An aspartate exposed on a loop, with a run of arginines on one side and a hydrophobic patch on the other, marked the site studied on ribokinase from Ktedonobacteria. An 80-residue helical minibinder was varied against this surface, with a script choosing the changes and applying each set to the best design so far, here called the template. All structures and binding outcomes were computed, and none was measured.

Target sequence: MLQAPDFLTIGHVTRDLRPDGSFTLGGTVTFAALTAYRLGLAAGIVTCADPELISQLPTFLPSIALHARQSAQSTTFVNQYQEGFRTQYLRARGESLQVSDVPQDWLEAPVVLLGPLAQELAPDFVQLFRRRQGAIIAATPQGWLRRWDADGRVWPTPWQDALRVLPFLDVLILSHDDLLPFANGNRQEADAILAQWSLHVPLLIATDGRHGATLFRHGETQRFAAYTITEVDPTGAGDVFAAAFLTHLYRHGDPARAVDFANSTASFSVERQGIEGIPTLELVEERMRTYGRLR

Starting binder: EIDFDEDSEDIAWLFRFIRRRGGRNNSRWRRRAIARLKALLKRTWKRLSRDDGGDFLEALRIYKQAMIMLAYLEEEEEKE

Computed backbone of the complex, before any changes:
Amino acid sequence: MLQAPDFLTIGHVTRDLRPDGSFTLGGTVTFAALTAYRLGLAAGIVTCADPELISQLPTFLPSIALHARQSAQSTTFVNQYQEGFRTQYLRARGESLQVSDVPQDWLEAPVVLLGPLAQELAPDFVQLFRRRQGAIIAATPQGWLRRWDADGRVWPTPWQDALRVLPFLDVLILSHDDLLPFANGNRQEADAILAQWSLHVPLLIATDGRHGATLFRHGETQRFAAYTITEVDPTGAGDVFAAAFLTHLYRHGDPARAVDFANSTASFSVERQGIEGIPTLELVEERMRTYGRLR
Amino acid sequence: EIDFDEDSEDIAWLFRFIRRRGGRNNSRWRRRAIARLKALLKRTWKRLSRDDGGDFLEALRIYKQAMIMLAYLEEEEEKE
């Protein structure tokens, strides 16, 4: 029996392969839903995957409402590191998600995060939420910024359909790293791209790792310092940030405080491997009180 | 300081206008409603861009209502 979530995430769950042939469960929806849940929201995922992975999802994602359509393959990534550079391969891709994959009663979710990883959400997908005046509709766009060769090597690509998507979003959240290929590695040129996109969406937040985050609001920017911690694993930090930002925005309606809350939340997630660092609300608020007084 | 009540009144007027039977069949009134919605979107967008306290979500709600109404009227304009 499906439960209507407060926080709905849509996109592929992934197998992120390890060298020994095992995998970790990845995908924006994985990190974001677990974060929203641990922050106290009812979270749900709409995805598709092969039957074997679907059978495993309740173990990986306890307490998360799941609607998973069967696909012949699951989206599967391999990351290879050489001399500090990451090369990513898409070894298998799940089917594109359809608007019909979203249960009708889940359309009432007050918070929606579109989290594509490999072009699985057509630009018309945002139209499903077009008439939801009381909801926050958000995206993390990395899956629209990727293409791949016949051998699966993943490359950056310009967001071809940005103008078909951005005007229908309330919030866009992304990392500067996702834009550096299009900005010749220059942070100032990446900011110019972000400024242009921010003309089409009410809130745009760019994360920048140890450099914190920047909130863009049409013609205005505000910068937020990162919390100083020892990083263990940055995997999923942007997705944890996005879920925390949206959760706080939904509850309190204050974008600037939502960025600071999301910075604190993400700072916990990077201190542990994978999903192990995702914090409770109480831990997040305690860190904010401690560092806020020192900053 | 801008009062949300002014923009809410515009939304209420536009909602009543769209419900009127003759309004949707009158291209002059439809074009006037479209122009009024575009002006409301500009004002509301400016409010969303300013951090002036805890009324962001209400401004967002008004903005989204105007966007929905505009999309409806522009689709009706294209049919004619």
């Amino acid at each position: 029996m499906l439960q209507a979530p407060d926080f709905l995430t849509i996109g592929h769950v992934t197998r992120d392969l390890r060298p020994d042939g095992s995998f970790t469960l990845g995908g924006t929806v994985t990190f974001a839903a677990l974060t929203a849940y641990r922050l106290g929201l009812a979270a749900g995922i709409v995805t598709c995957a092969d039957p074997e992975l679907i059978s495993q999802l309740p173990t990986f994602l306890p307490s998360i409402a799941l609607h998973a359509r069967q696909s012949a393959q699951s989206t599967t990534f391999v990351n290879q590191y050489q001399e500090g550079f990451r090369t990513q391969y898409l070894r298998a891709r799940g089917e594109s998600l359809q608007v019909s994959d979203v249960p009708q009663d889940w359309l009432e979710a007050p918070v929606v995060l579109l989290g594509p990883l490999a072009q699985e959400l057509a630009p018309d997908f945002v139209q499903l939420f077009r008439r939801r005046q009381g909801a926050i509709i958000a995206a993390t766009p990395q899956g629209w910024l990727r293409r791949w060769d016949a051998d699966g090597r993943v490359w950056p690509t310009p967001w071809q359909d940005a103008l078909r998507v951005l005007p229908f979003l309330d919030v866009l959240i992304l990392s500067h790293d996702d834009l550096l290929p299009f900005a010749n590695g220059n942070r100032q040129e990446a900011d110019a791209i972000l400024a242009q996109w921010s003309l089409h969406v009410p809130l745009l937040i760019a994360t920048d790792g140890r450099h914190g985050a920047t909130l863009f609001r049409h013609g205005e920017t505000q910068r937020f310092a990162a919390y100083t911690i020892t990083e263990v694993d940055p995997t999923g930090a942007g997705d944890v940030f996005a879920a925390a930002f949206l959760t706080h925005l939904y509850r309190h309606g204050d974008p600037a405080r939502a960025v600071d809350f999301a910075n604190s939340t993400a700072s916990f997630s990077v201190e542990r491997q994978g999903i192990e660092g995702i914090p409770t609300l109480e831990l997040v608020e305690e860190r904010m009180r401690t560092y806020g007084r020192l900053r | 300081e801008i009062d949300f009540d002014e923009d809410s009144e515009d939304i209420a007027w536009l909602f009543r206008f769209i419900r009127r039977r003759g309004g949707r069949n009158n291209s002059r009134w439809r074009r006037r409603a479209i122009a009024r919605l575009k002006a409301l979107l500009k004002r509301t967008w400016k409010r969303l861009s300013r951090d002036d306290g805890g009324d962001f979500l209400e401004a967002l709600r008004i903005y989204k209502q105007a966007m929905i109404m505009l999309a409806y009227l522009e689709e009706e304009e294209e049919k004619e």

Residues numbered up to 80 below belong to the binder, and all higher numbers to the target. In the starting model the aspartate, Asp170, paired with Lys64 on the binder's third helix. Phe56 on the same helix and Trp45 on the second covered the hydrophobic patch, while the loop between those helices lay near the target's Arg217 and Asp254.

## Round 1: F56I+L60A+A71V+E75Q

All four changes fell in the third helix. Phe56 had rested on Leu203, Leu249 and Pro255, and Leu60 on Asp170 and Pro202, whereas Ala71 and Glu75 had no stable contacts. The variant was predicted to perform far worse against the target than the template. It could not be placed reliably, so the cause remained an inference: shrinking the side chains at 56 and 60 probably removed hydrophobic packing.

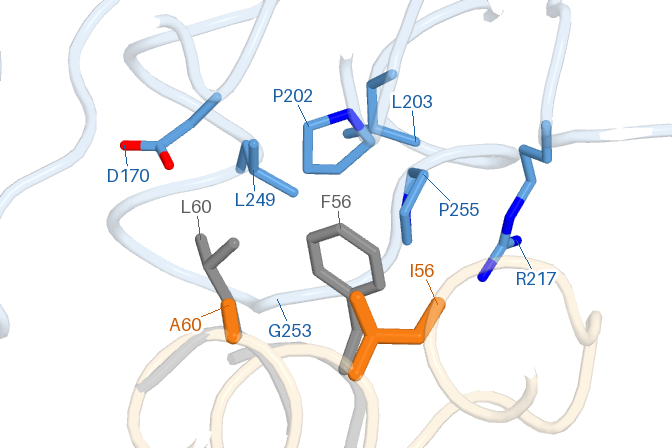
F56I and L60A laid onto the template's pose near target Asp170, Pro202, Leu203 and Leu249, with old side chains gray, new ones orange and target residues blue. Each close-up shows one of several predicted models, with close polar atoms joined by dashes; the description keeps to bonds found in a majority of the models.

## Round 2: S49A+Y63H

Ser49, in the second helix, had only grazed Arg217 and His218, and Tyr63, in the third, had grazed Pro202. In the prediction, this mutant looked like an improvement, and it became the template. Ala49 settled against His218, while His63 made no persistent contact. Alanine favors helices and offers a small nonpolar surface, which may have suited this spot, although the two changes were not tested apart.

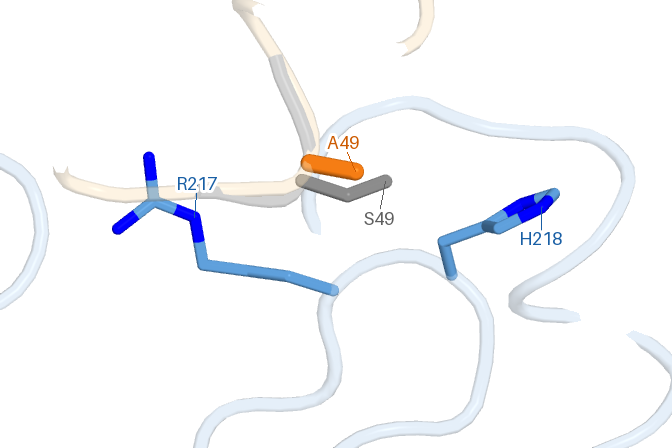
S49A beside target Arg217 and His218.

## Round 3: A49W+F56E+K64N+Q65Y

Ala49 had lain against His218 and Phe56 on the hydrophobic patch, with Gln65 brushing Gln133. Lys64, besides pairing with Asp170, had hydrogen-bonded to the backbone of Arg132 and Ala135. Modeling suggested that the binder lost much of its affinity, and no dependable pose emerged. Glutamate would bring charge onto a nonpolar surface, and asparagine lacks both the reach and the charge of lysine, so either could have contributed.

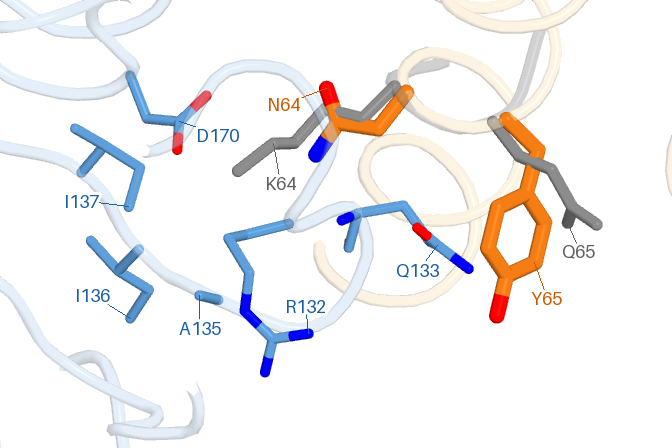
K64N and Q65Y laid onto the template's pose near target Arg132, Gln133, Ala135 and Asp170.

## Round 4: A49L+R50K+L60F+Q65K

In the template, Ala49 contacted His218 and Leu60 contacted Asp170, while Arg50 and Gln65 lightly touched Arg217 and Gln133, respectively. Adding these changes was expected to make binding far weaker. The binder's position was too uncertain to assign contacts, but the larger side chains at 49 and 60 may have crowded closely fitted surfaces.

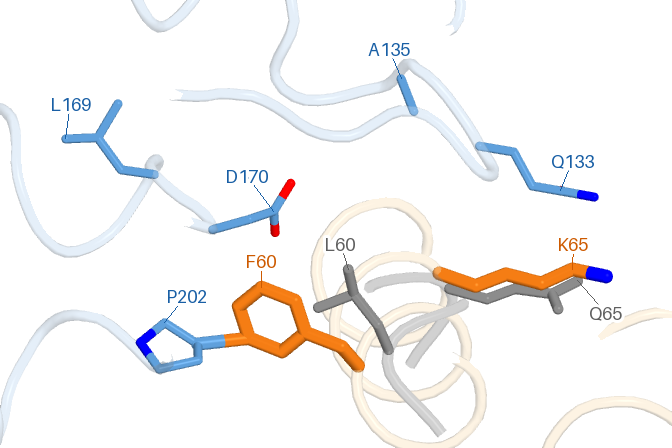
L60F and Q65K near target Gln133, Asp170 and Pro202.

## Round 5: D51V+Y72D

Asp51, in the loop, had sat near the similarly charged Asp254, and Tyr72, in the third helix, had no regular partner. This variant was predicted to outperform the template, and both changes were carried forward. Asp72 formed a salt bridge with Arg131. Arg217 gained hydrogen bonds to the backbone of Val51 and Ala49 and a salt bridge with Asp52, while Leu57 lost contact with Ile136.

An acid facing the arginine run and a better seated loop were both plausible causes. Relief of repulsion was at most partial, because Asp52 now approached Asp254.

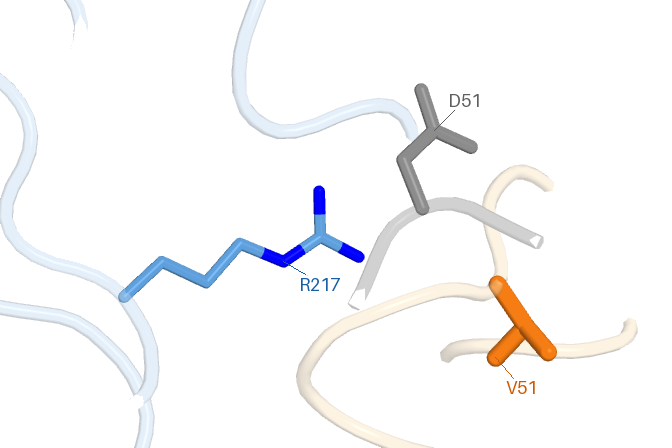
D51V beside target Arg217.

## Round 6: G22R+W45M+M67F+I68S

Trp45 had covered Leu199, Val201, Pro202 and His218. In the third helix, Met67 had just reached Pro167 and Ile68 had leaned on Arg131 and Gln133; Gly22, in a loop, had no lasting contact. The computed result looked like a step forward, and the mutant became the template.

Phe67 packed against Pro167 and Phe168, and Asp72 added a salt bridge with Arg130. Met45 kept the tryptophan's packing partners except Leu199, Ser68 made only glancing contacts, Arg22 found no steady partner, and Ala49 left His218. The new aromatic packing may have outweighed the losses, but no single change could be credited.

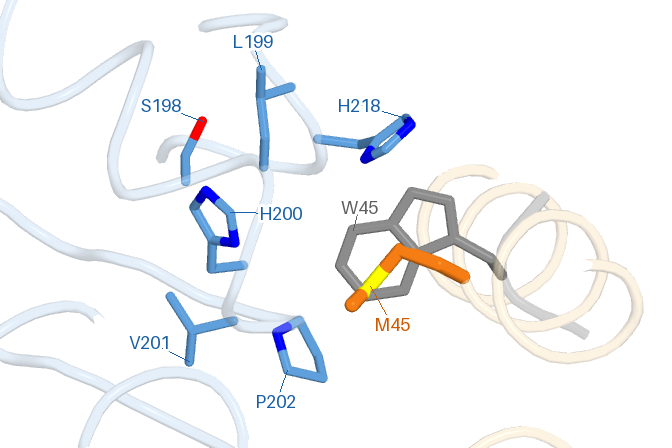
W45M among target Leu199, Val201, Pro202 and His218.

## Round 7: D5E+Q65M

Asp5, in the first helix, had lain outside the interface, and Gln65 had skimmed Gln133. Modeling suggested that the binder retained about the same affinity, so the template stood. Met65 packed more fully on Gln133 and Leu60 reached Pro202, but these contacts apparently added little.

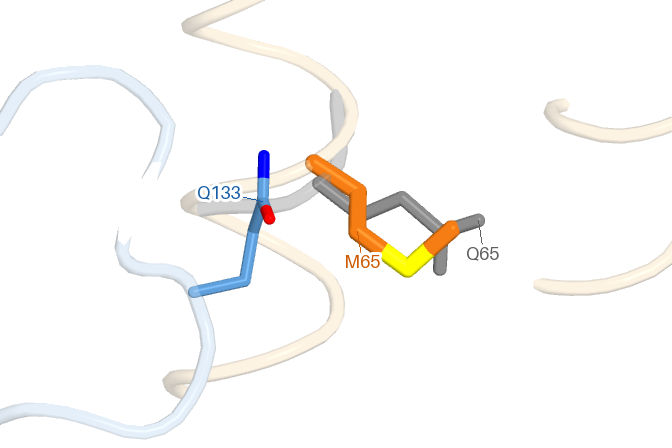
Q65M beside target Gln133.

## Round 8: D52R+E75L

Both acids formed salt bridges in the template, Asp52 with Arg217 and Glu75 with Arg130. Replacing them was predicted to leave binding essentially no different, and the changes were not kept. Arg52 lay near the positive Arg217, and Leu75 scarcely reached Arg130. The backbone hydrogen bond between Gly53 and Gly253 was among several other contacts lost. New packing of Lys46 on His218, Leu57 on Ile136 and Leu60 on Pro202 may have compensated, or the bridges may have been worth little.

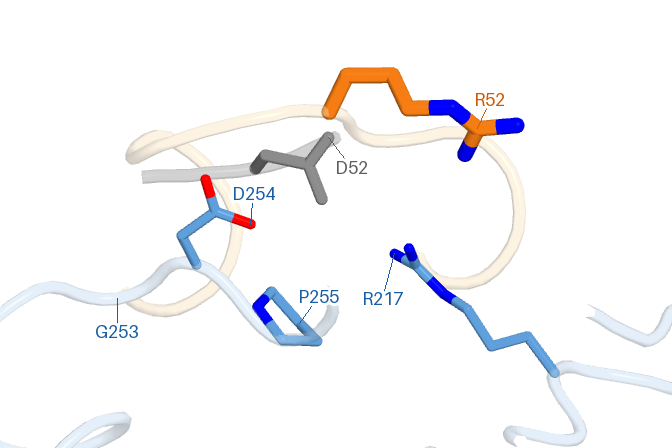
D52R near target Arg217 and Asp254.

## Round 9: D5E+R31K+K38R+D52S

Asp5, Arg31 and Lys38, in the first two helices, had not engaged the target, whereas Asp52 lay close to both Arg217 and Asp254. The variant was predicted to perform on par with the template, which was retained. Ser52 rested against Asp254, and Leu60 touched Pro202. Losing an attraction and a repulsion together may have roughly balanced out.

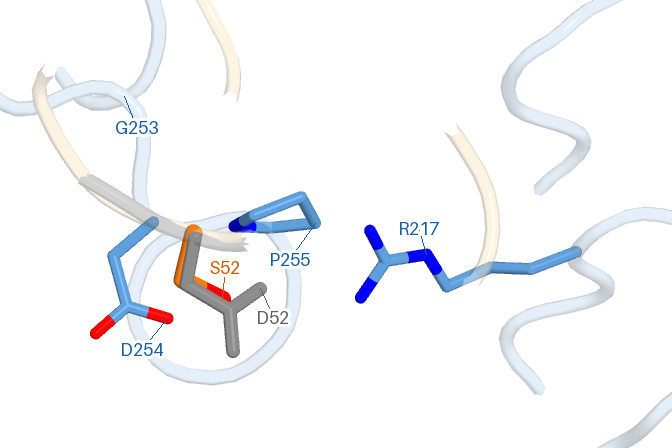
D52S near target Arg217 and Asp254.

## Round 10: R50Y+K64E+Q65R+E75Y

Lys64 and Glu75 had paired with Asp170 and Arg130, respectively, while Arg50 and Gln65 had made marginal contacts with Arg217 and Gln133. In the model, the mutant looked like a large step backward, with no trustworthy placement on the target. Charge reversal at 64 was the likeliest cause, since glutamate would repel Asp170 and could not donate hydrogen bonds to the nearby backbone.

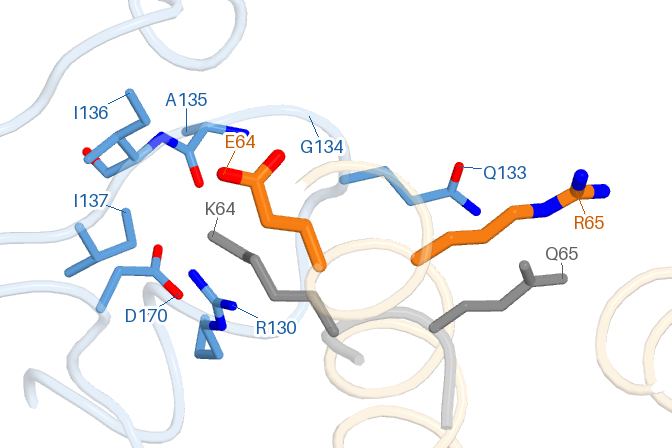
K64E and Q65R near target Gln133, Ala135 and Asp170.

## Round 11: A12E+K46R

Ala12, in the first helix, had no stable contact, and Lys46, in the second, had brushed His218. Modeling indicated that affinity was largely preserved, and the template stayed. Arg46 touched His218 just as lightly and Glu12 remained unengaged, as suited changes at or beyond the edge of the interface.

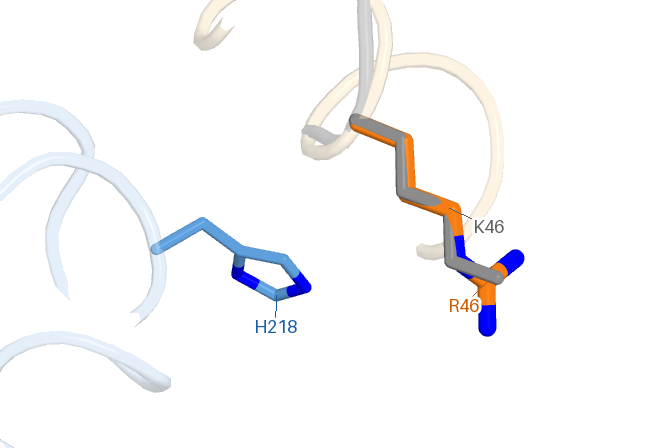
K46R beside target His218.

## Round 12: A49V+L57E+K64Y+E75Y

Ala49 had lain against Arg217 and Leu57 against Gly253, with Lys64 and Glu75 in their salt bridges. These changes were expected to weaken binding greatly. No reliable complex was obtained, but tyrosine could not have replaced the charge pairing of Lys64 with Asp170, and glutamate may have been a poor substitute for the nonpolar Leu57.

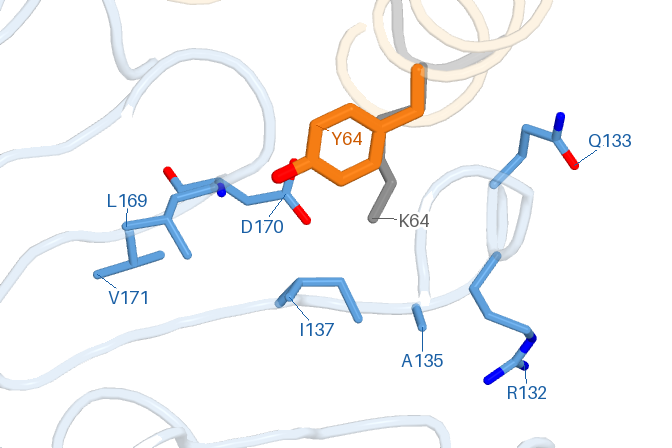
K64Y laid onto the template's pose near target Arg132, Ala135 and Asp170.

## Round 13: L57K+L60I

These leucines, a helical turn apart, had contacted Gly253 and Asp170, respectively. The variant was predicted to perform worse than the template and was set aside. Lys57 hydrogen-bonded to the backbone of Tyr250, Ile60 still met Asp170, and Met45 reached His200. The contacts did not explain the loss, though stripping water from lysine or fitting a β-branched isoleucine into the helix may have carried a cost.

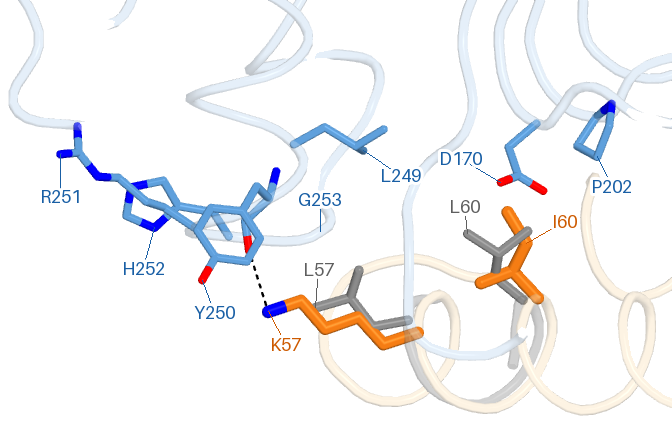
L57K and L60I near target Asp170, Pro202, Tyr250 and Gly253.

## Round 14: Q65M+A71V

Gln65 had lightly touched Gln133, and Ala71 had rested on Arg130. The prediction looked like a wash, and neither change was adopted. Val71 reached Phe168 as well as Arg130, Met65 lay against Gln133, and Leu60 met Pro202. As in round 7, extra packing at these positions seemed to count for little.

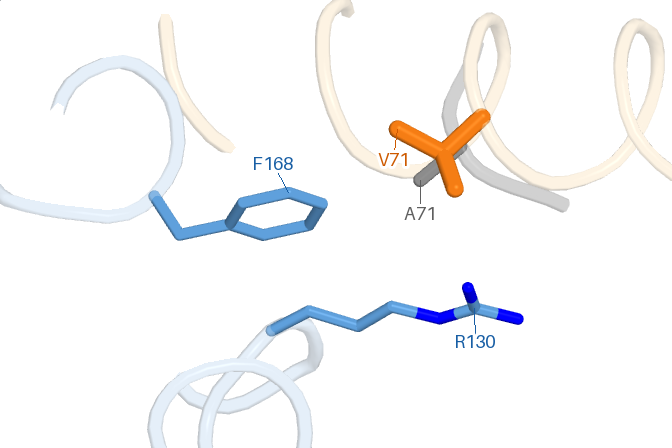
A71V beside target Arg130 and Phe168.

## Round 15: L60A+K64F+A71S+D72S

Leu60 and Lys64 had both engaged Asp170, Ala71 had touched Arg130, and Asp72 had bridged Arg130 and Arg131. Modeling suggested a severe loss of affinity and left the binder's position unresolved. Removing complementary charges at both 64 and 72, along with the bulk of Leu60, probably left the third helix with too little hold.

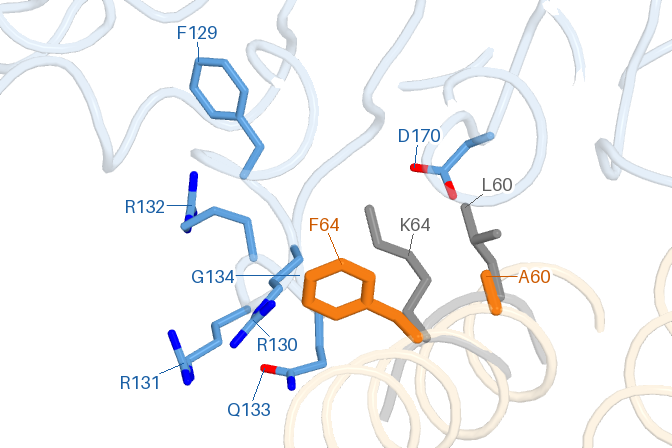
K64F and L60A laid onto the template's pose near target Arg132, Gln133 and Asp170.

## Round 16: A12E+R31K

Neither Ala12 nor Arg31 had made a sustained contact with the target. Changing them was expected to make no appreciable difference to binding, and the template was kept. The new side chains also stayed clear of the target, the likely reason for the neutral result, although Leu60 again reached Pro202.

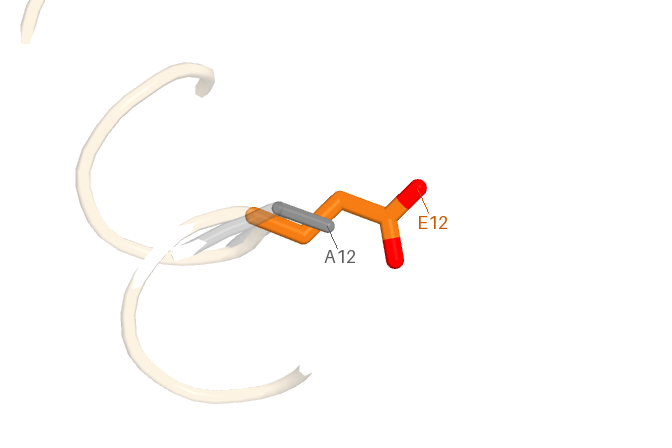
A12E, with no target residue close enough to be drawn.

## The final design and what the target favored

The best design was the template from round 6, which was predicted to bind far better than the starting binder. It carried G22R+W45M+S49A+D51V+Y63H+M67F+I68S+Y72D.

Final binder: EIDFDEDSEDIAWLFRFIRRRRGRNNSRWRRRAIARLKALLKRTMKRLARVDGGDFLEALRIHKQAFSMLADLEEEEEKE

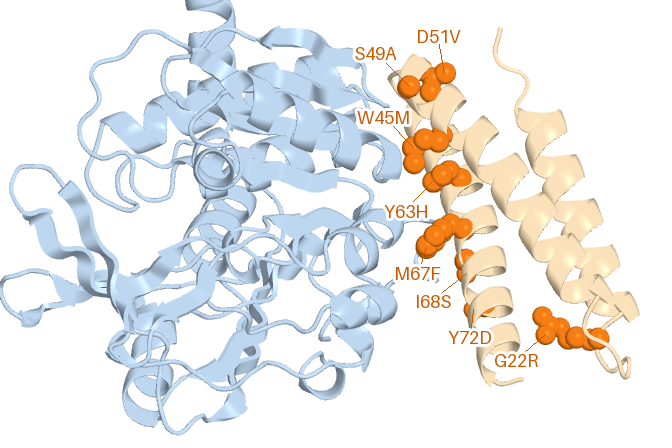
The final complex, with the target pale blue, the binder pale orange and the side chains that differ from the start as orange spheres.

The predictions favored a third helix that matched the target's charges and covered its nonpolar surfaces. At its center was a long, positive side chain, Lys64, reaching Asp170 and the backbone of Arg132 and Ala135. Aromatic rings lay on either side, Phe56 on Leu203, Leu249 and Pro255, and Phe67 on Pro167 and Phe168. Leucines at 57 and 60 supplied further packing, and an acid at 72 faced Arg130 and Arg131. Outside this helix, the favored design placed the hydrophobic Met45 and Leu48 on Pro202, a small residue at 49, and an uncharged one at 51, whose backbone bonded to Arg217.

The predictions argued against replacing Lys64, shrinking or charging Phe56, putting charge at 57, exchanging Leu60 or enlarging Ala49. Each of these was tried only alongside other changes, so its individual cost remained an inference. Positions 52, 65 and 75 tolerated some substitutions, as did those tried away from the interface, and an added contact did not by itself bring tighter predicted binding.